# A nanobody against a DUF5689 domain-containing protein

The target was the DUF5689 domain-containing protein from Cesiribacter andamanensis.

Target sequence: MRLLYILLLFVGLACEENAMELPPLQATGQLQPLEASYFMYGTHVLNGENGELLYALQSTSLNLDTYIGKSVRISGTRISGYPVEGGPVYLEVTQVEMLNR

Starting nanobody, numbered sequentially and not by an antibody scheme: EVQLVESGGGLVRAGGSLRLSCAASLRTPDLVIKFMGWFRQDPGKEREFVAAISMSSGSTSYPDSVKGRFTISKDNARNAVYLQMNNLKPEDTAVYYCAVNVLVRSSGEVHLYWGQGTQVTVSS

Computed backbone of the complex, before any changes:
Amino acid sequence: MRLLYILLLFVGLACEENAMELPPLQATGQLQPLEASYFMYGTHVLNGENGELLYALQSTSLNLDTYIGKSVRISGTRISGYPVEGGPVYLEVTQVEMLNR
Amino acid sequence: EVQLVESGGGLVRAGGSLRLSCAASLRTPDLVIKFMGWFRQDPGKEREFVAAISMSSGSTSYPDSVKGRFTISKDNARNAVYLQMNNLKPEDTAVYYCAVNVLVRSSGEVHLYWGQGTQVTVSS
């Protein structure tokens, strides 16, 4: 853990205005709370039609609890440094559209 | 922001049992514990997942290497989790680390905190 702390010292200058930014991602699925899992990141997940894990989610702009159990289309950006531990792509969710109800 | 206190490690003979404990202290009411779990590490190897539990639902997850021998449980009033390790084998020897997934309510950010580790040694 301490080694990650030191690497930040070499990326010191914010001279680049537009660091490479991953394009926004849209996805559909069922939004569920994150259950106990090996990848220990995120607050919620997006599951596909057959219950398969698609994405780990968080949001600093939305309360994802309001969408638990809903079929949704989400928009978000990939969070750098993931996946880890063989886990899913991790998204910062910026928009949620309910598909039913 | 979060302080973890681990206990329960030690030396035990193969076939024996140990119970690990981890208690989390949250410095502000803005923090919410979502998950707690255990990882272990041999010298020179990457950390290996051992167990996790959801502090809200109580759902659990284990890899095949410990399934049936290890049980994770929780105490929400104490912000604590326990790992009951039965039928211990020499290959279970490792440093065991508590891990805590914490949501910051005001920002929506998630942070992962690690304990200092407790040694478990299983002798033949």

All structures and binding outcomes were estimated by computation, and none was measured.

## CDR2 and the surface facing target M40

The first step assessed S59H in CDR2, and its predicted binding was on par with that of the parent, the best design so far. Binder S59 had only grazed target E35 and A36, whereas the histidine rested against E35. The fuller contact brought no evident benefit, and the serine stayed.

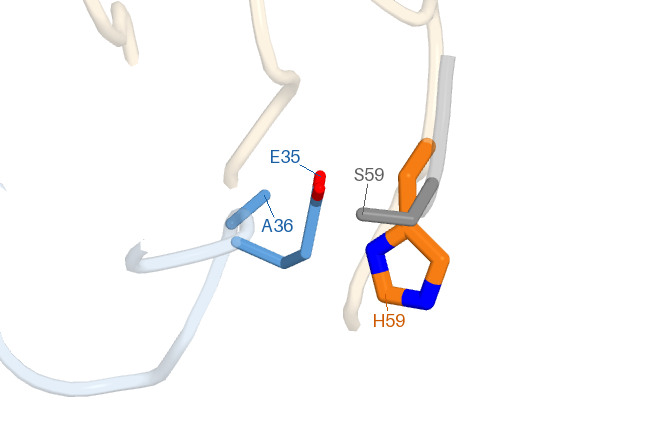
S59H beside target E35 and A36, with the old side chain in gray, the new one in orange and target residues in blue. In every panel, a dashed line is a polar contact in that particular model; the text follows the consensus of the predictions, so the two can differ.

With A99E in CDR3, the modelled grip on the target tightened greatly. Both alanine and glutamate lay against target M40, but elsewhere binder L112 gained a contact with target Y41. No salt bridge appeared, so the gain may have come from the glutamate's methylene groups fitting against the methionine, or from CDR3 settling differently. The variant became the parent.

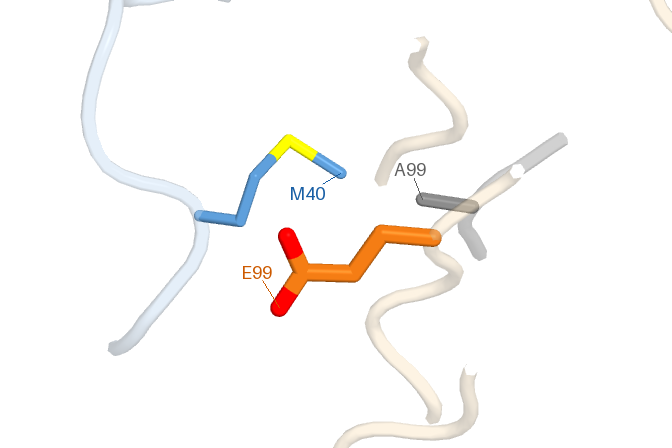
A99E beside target M40.

Judged against this parent, S61W in CDR2 conferred greatly diminished predicted binding. The small serine had nestled against target A36 and S37, while the tryptophan variant could not be placed on the target with confidence. An indole ring was probably too bulky for so close an approach to the target loop.

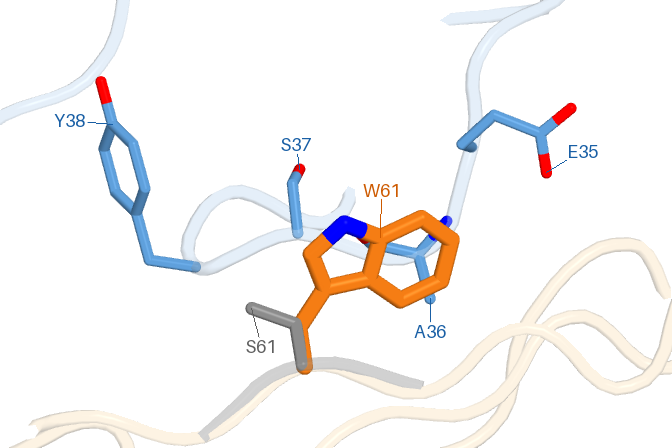
S61W laid onto the parent's pose, with target E35, A36, S37 and Y38.

Versus the parent, F35Y in CDR1 was predicted to bind far worse. Binder F35 had touched target L34, E35, A36 and M40. The tyrosine formed a hydrogen bond to the backbone of target L34 but lost the contact with A36. The new bond may not have repaid the cost of stripping water from a hydroxyl and making room for it among largely nonpolar neighbours.

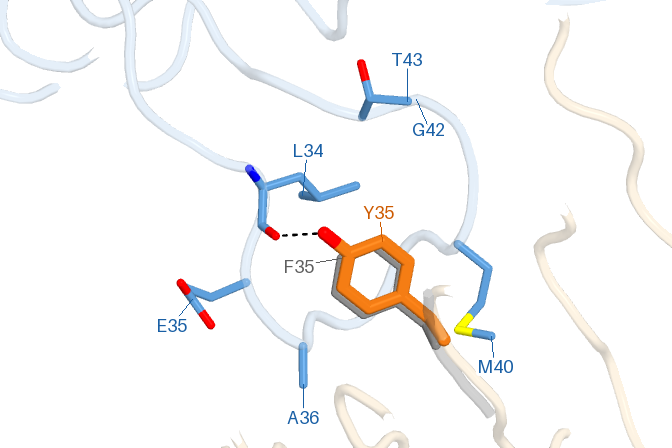
F35Y among target L34, E35, A36 and M40.

The E99Y mutation was computed to be strongly unfavorable for binding. Like the glutamate, the tyrosine lay against target M40, but that methionine gained a contact with binder A52 and lost one with binder F39 in the framework. The ring may have disturbed the packing around M40. Glutamate, longer than alanine and slimmer than tyrosine, was retained.

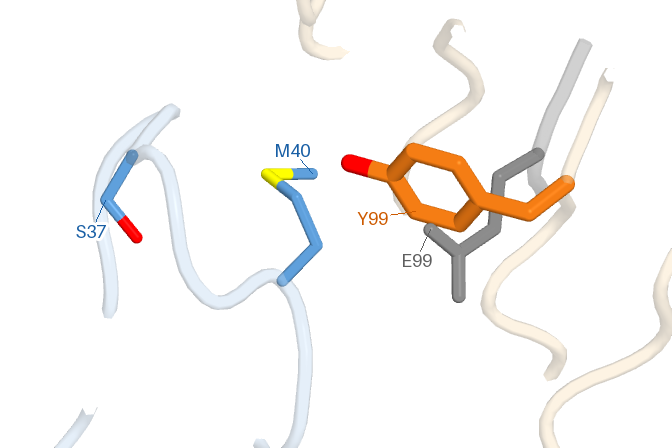
E99Y beside target S37 and M40.

For S57P in CDR2, expected binding was level with the parent's. The serine had formed a hydrogen bond to target E35, whereas proline, which has no hydroxyl to offer, made no lasting contact with the target. That bond seemed to contribute little, as is common where water can take over a polar partner's role. The parent was unchanged.

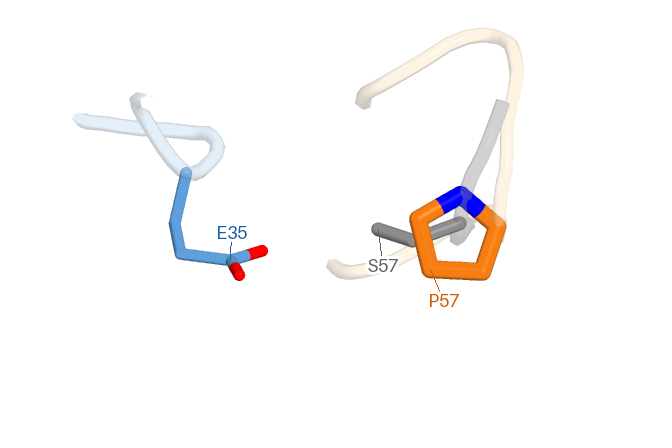
S57P beside target E35.

## CDR3 along target M40 to G42

The predicted grip of the L112F variant loosened sharply. Binder L112 had leaned on the ring of target Y41, and with phenylalanine in its place no reliable binding pose emerged. Both side chains are hydrophobic, which suggested that shape mattered here, with the branched leucine fitting where a larger, flat ring did not.

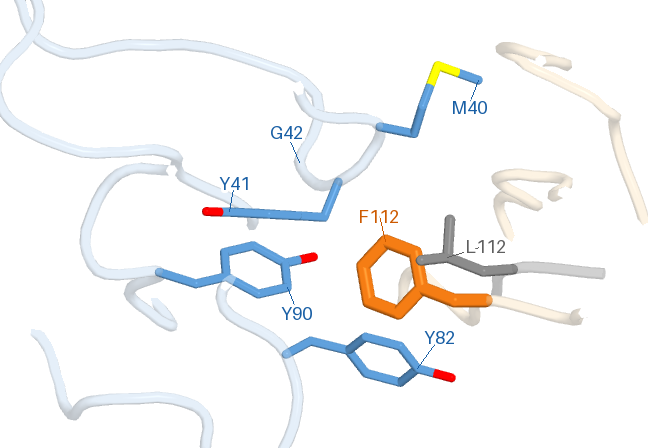
L112F among target M40, Y41, G42, Y82 and Y90.

Set against the parent, N101Y brought much weaker modelled binding. Binder N101 had hydrogen-bonded to the backbone of target M40 and G42, while the tyrosine variant's position on the target was uncertain. A compact amide can both donate to and accept from a backbone, and the much longer tyrosine probably could not reproduce that geometry. The asparagine stayed.

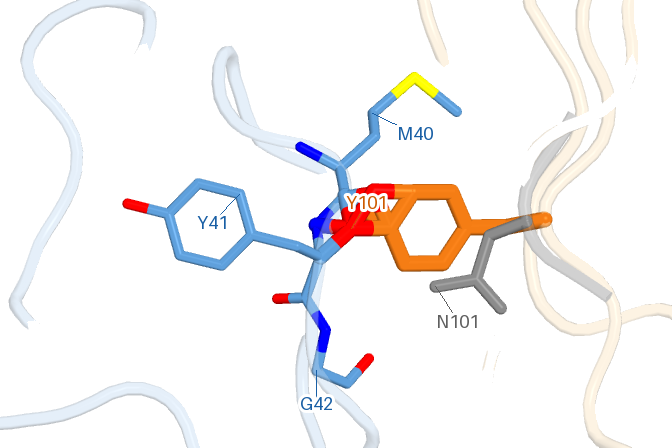
N101Y beside target M40, Y41 and G42.

## CDR2 beside target E35 and A36

Compared with the parent, S59R was expected to bind about equally well. In this parent, binder S59 made a hydrogen bond to target E35. Arginine lay against that glutamate without forming a salt bridge, and binder S61 lost its contact with target A36. Placing a positive charge near the acidic residue was apparently not enough to help, and the mutation was set aside.

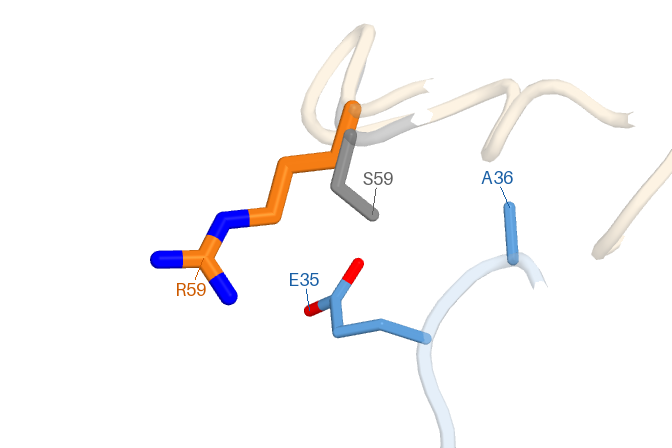
S59R beside target E35 and A36.

The binder mutation T60G had essentially no effect on predicted binding. The threonine had merely brushed target A36, and glycine made no persistent contact. Binder S59 also lost its hydrogen bond to target E35, and binder S61 its contact with target A36. These interactions appeared dispensable, but with nothing gained the parent stood.

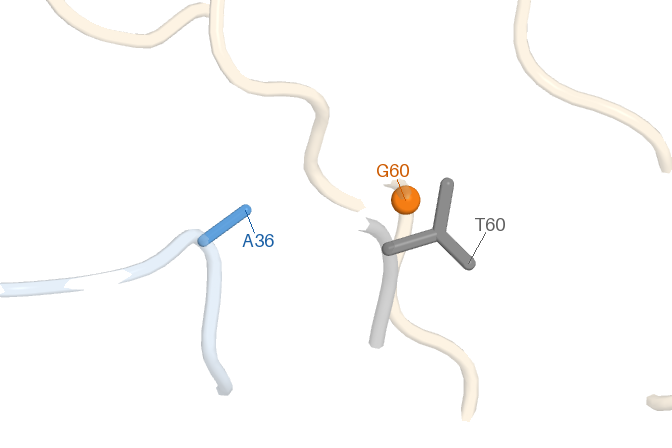
Binder T60G beside target A36.

## CDR3 at the target's strands

When L103P was assessed, its computed binding was far weaker than the parent's. Binder L103 had scarcely reached target T43, whereas proline pressed against it, and binder K34 gained a contact with T43 as well. The added contacts did not explain the loss. Proline restricts the backbone and removes an amide hydrogen, so it may have strained CDR3.

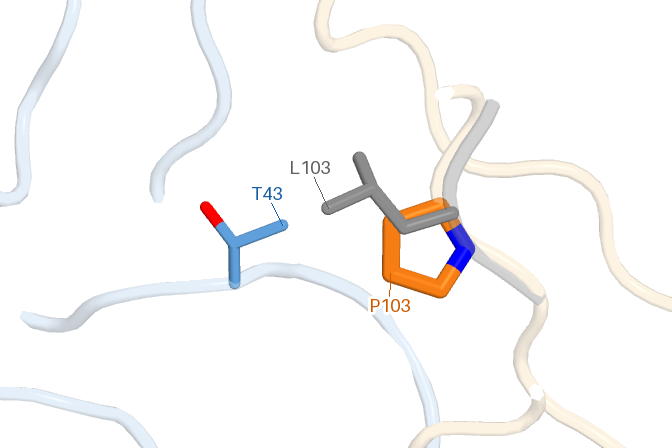
L103P beside target T43.

With E109Q, the predicted hold on the target tightened. Binder E109 had made only glancing contact with target Q58 and T60, while glutamine hydrogen-bonded to the former and rested against the latter. The mutation preserved the side chain's length, removed its charge and supplied a hydrogen bond donor, which plausibly suited these neutral polar partners. E109Q joined A99E in the parent.

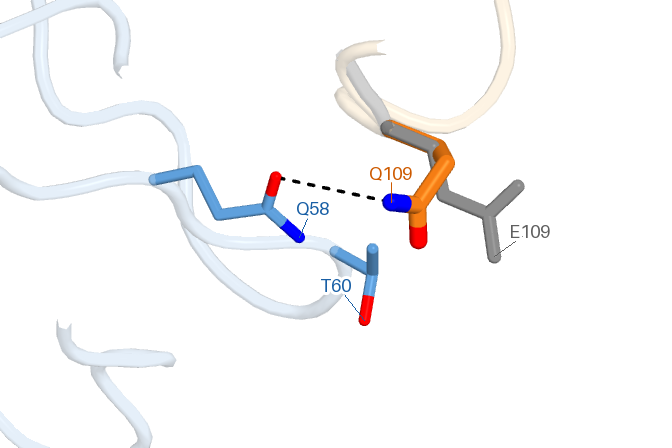
E109Q beside target Q58 and T60.

## The target's L34 to M40 loop and Q58 strand

Judged against the new parent, F35Y again conferred greatly diminished binding in the prediction. As before, tyrosine kept the phenylalanine's contacts with target L34, E35 and M40, added a hydrogen bond to the L34 backbone and lost target A36. The repetition suggested a local penalty, present with either side chain at binder position 109.

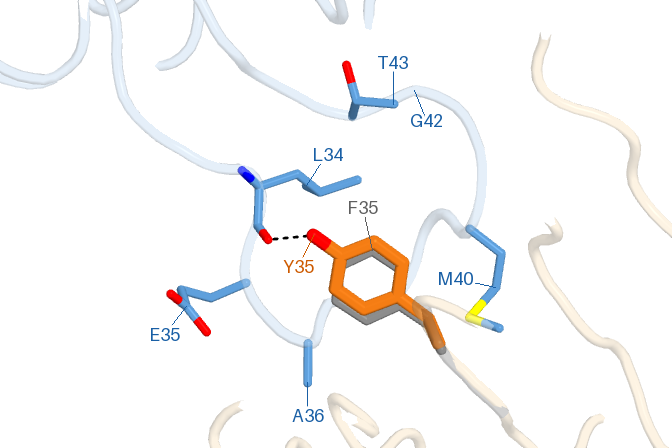
F35Y among target L34, E35, A36, M40, G42 and T43.

Versus the parent, S61G was modelled as binding far worse. Binder S61 had sat against target A36, and the glycine variant yielded no trustworthy pose. Glycine may have left a gap or made CDR2 too flexible. Together with S61W, this pointed to a site that needed a side chain but had room only for a small one.

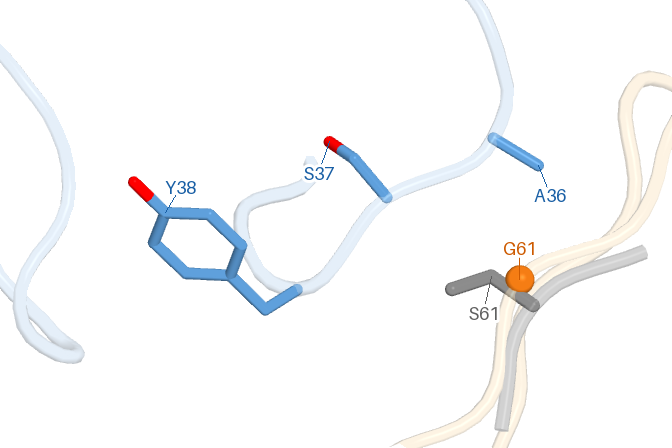
S61G beside target A36, S37 and Y38.

V110T in CDR3 was predicted to be highly unfavorable for binding. Threonine kept the hydrogen bond that the valine's backbone had made to target Q58, and added side-chain bonds to target Q58 and Y90. However, binder Q109 lost its own bond to Q58, and target M40 exchanged contacts with binder F35 and F39 for contacts with binder N101 and L112. The new hydroxyl may have competed for Q58 and drawn the nanobody into a poorer fit. The valine was retained.

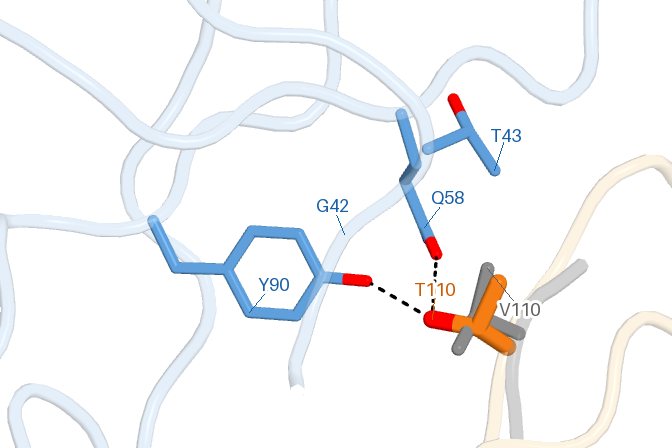
V110T among target G42, T43, Q58 and Y90.

For the F35L variant, predicted binding was stronger than the parent's. Leucine kept the phenylalanine's contacts with the hydrophobic target residues L34 and M40 and gave up those with E35 and A36, while binder S59 came to rest against target E35. A smaller aliphatic side chain may have fitted this patch more comfortably than either aromatic ring. The mutation was kept.

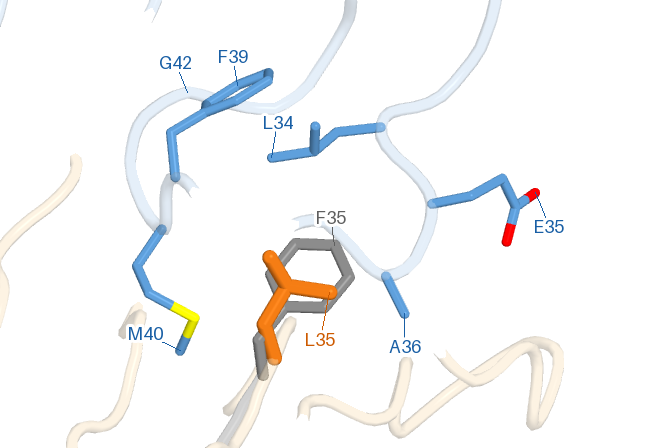
F35L among target L34, E35, A36, F39, M40 and G42.

## The interface as a whole

The best design carried F35L, A99E and E109Q. Its interface was modelled with confidence, and it was predicted to bind far better than the starting nanobody.

Final sequence: EVQLVESGGGLVRAGGSLRLSCAASLRTPDLVIKLMGWFRQDPGKEREFVAAISMSSGSTSYPDSVKGRFTISKDNARNAVYLQMNNLKPEDTAVYYCEVNVLVRSSGQVHLYWGQGTQVTVSS

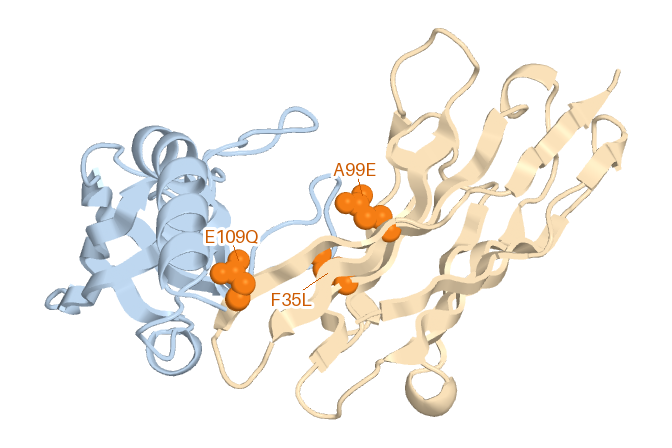
The whole final complex, with the target in pale blue, the binder in pale orange and the side chains from F35L, A99E and E109Q as orange spheres.

The predictions favored a binder that surrounded target M40 with closely fitting side chains, here at positions 35, 39, 99 and 112. Among the residues tried, they preferred leucine at 35 and 112, which also met target L34 and Y41 respectively, and the long, flexible glutamate at 99. Nearby, they favored a small serine at binder position 61 against target A36 and S37. Binder F39 and F49 supplied framework contacts, the latter with target S37 and Y38, but neither was varied.

For polar recognition, the predictions favored neutral amides: binder N101 for the backbone of target M40 and G42, and binder Q109 for target Q58, with nonpolar V110 beside it bonding through its backbone. Binder positions 57, 59 and 60 tolerated the mutations tried without benefiting from them.

The predictions disfavored new or enlarged aromatic side chains at binder positions 35, 61, 99, 101 and 112, as well as glycine at 61 and proline at 103. They also disfavored adding a hydroxyl at 35 or 110, where new hydrogen bonds came with the loss of existing contacts and much weaker computed binding.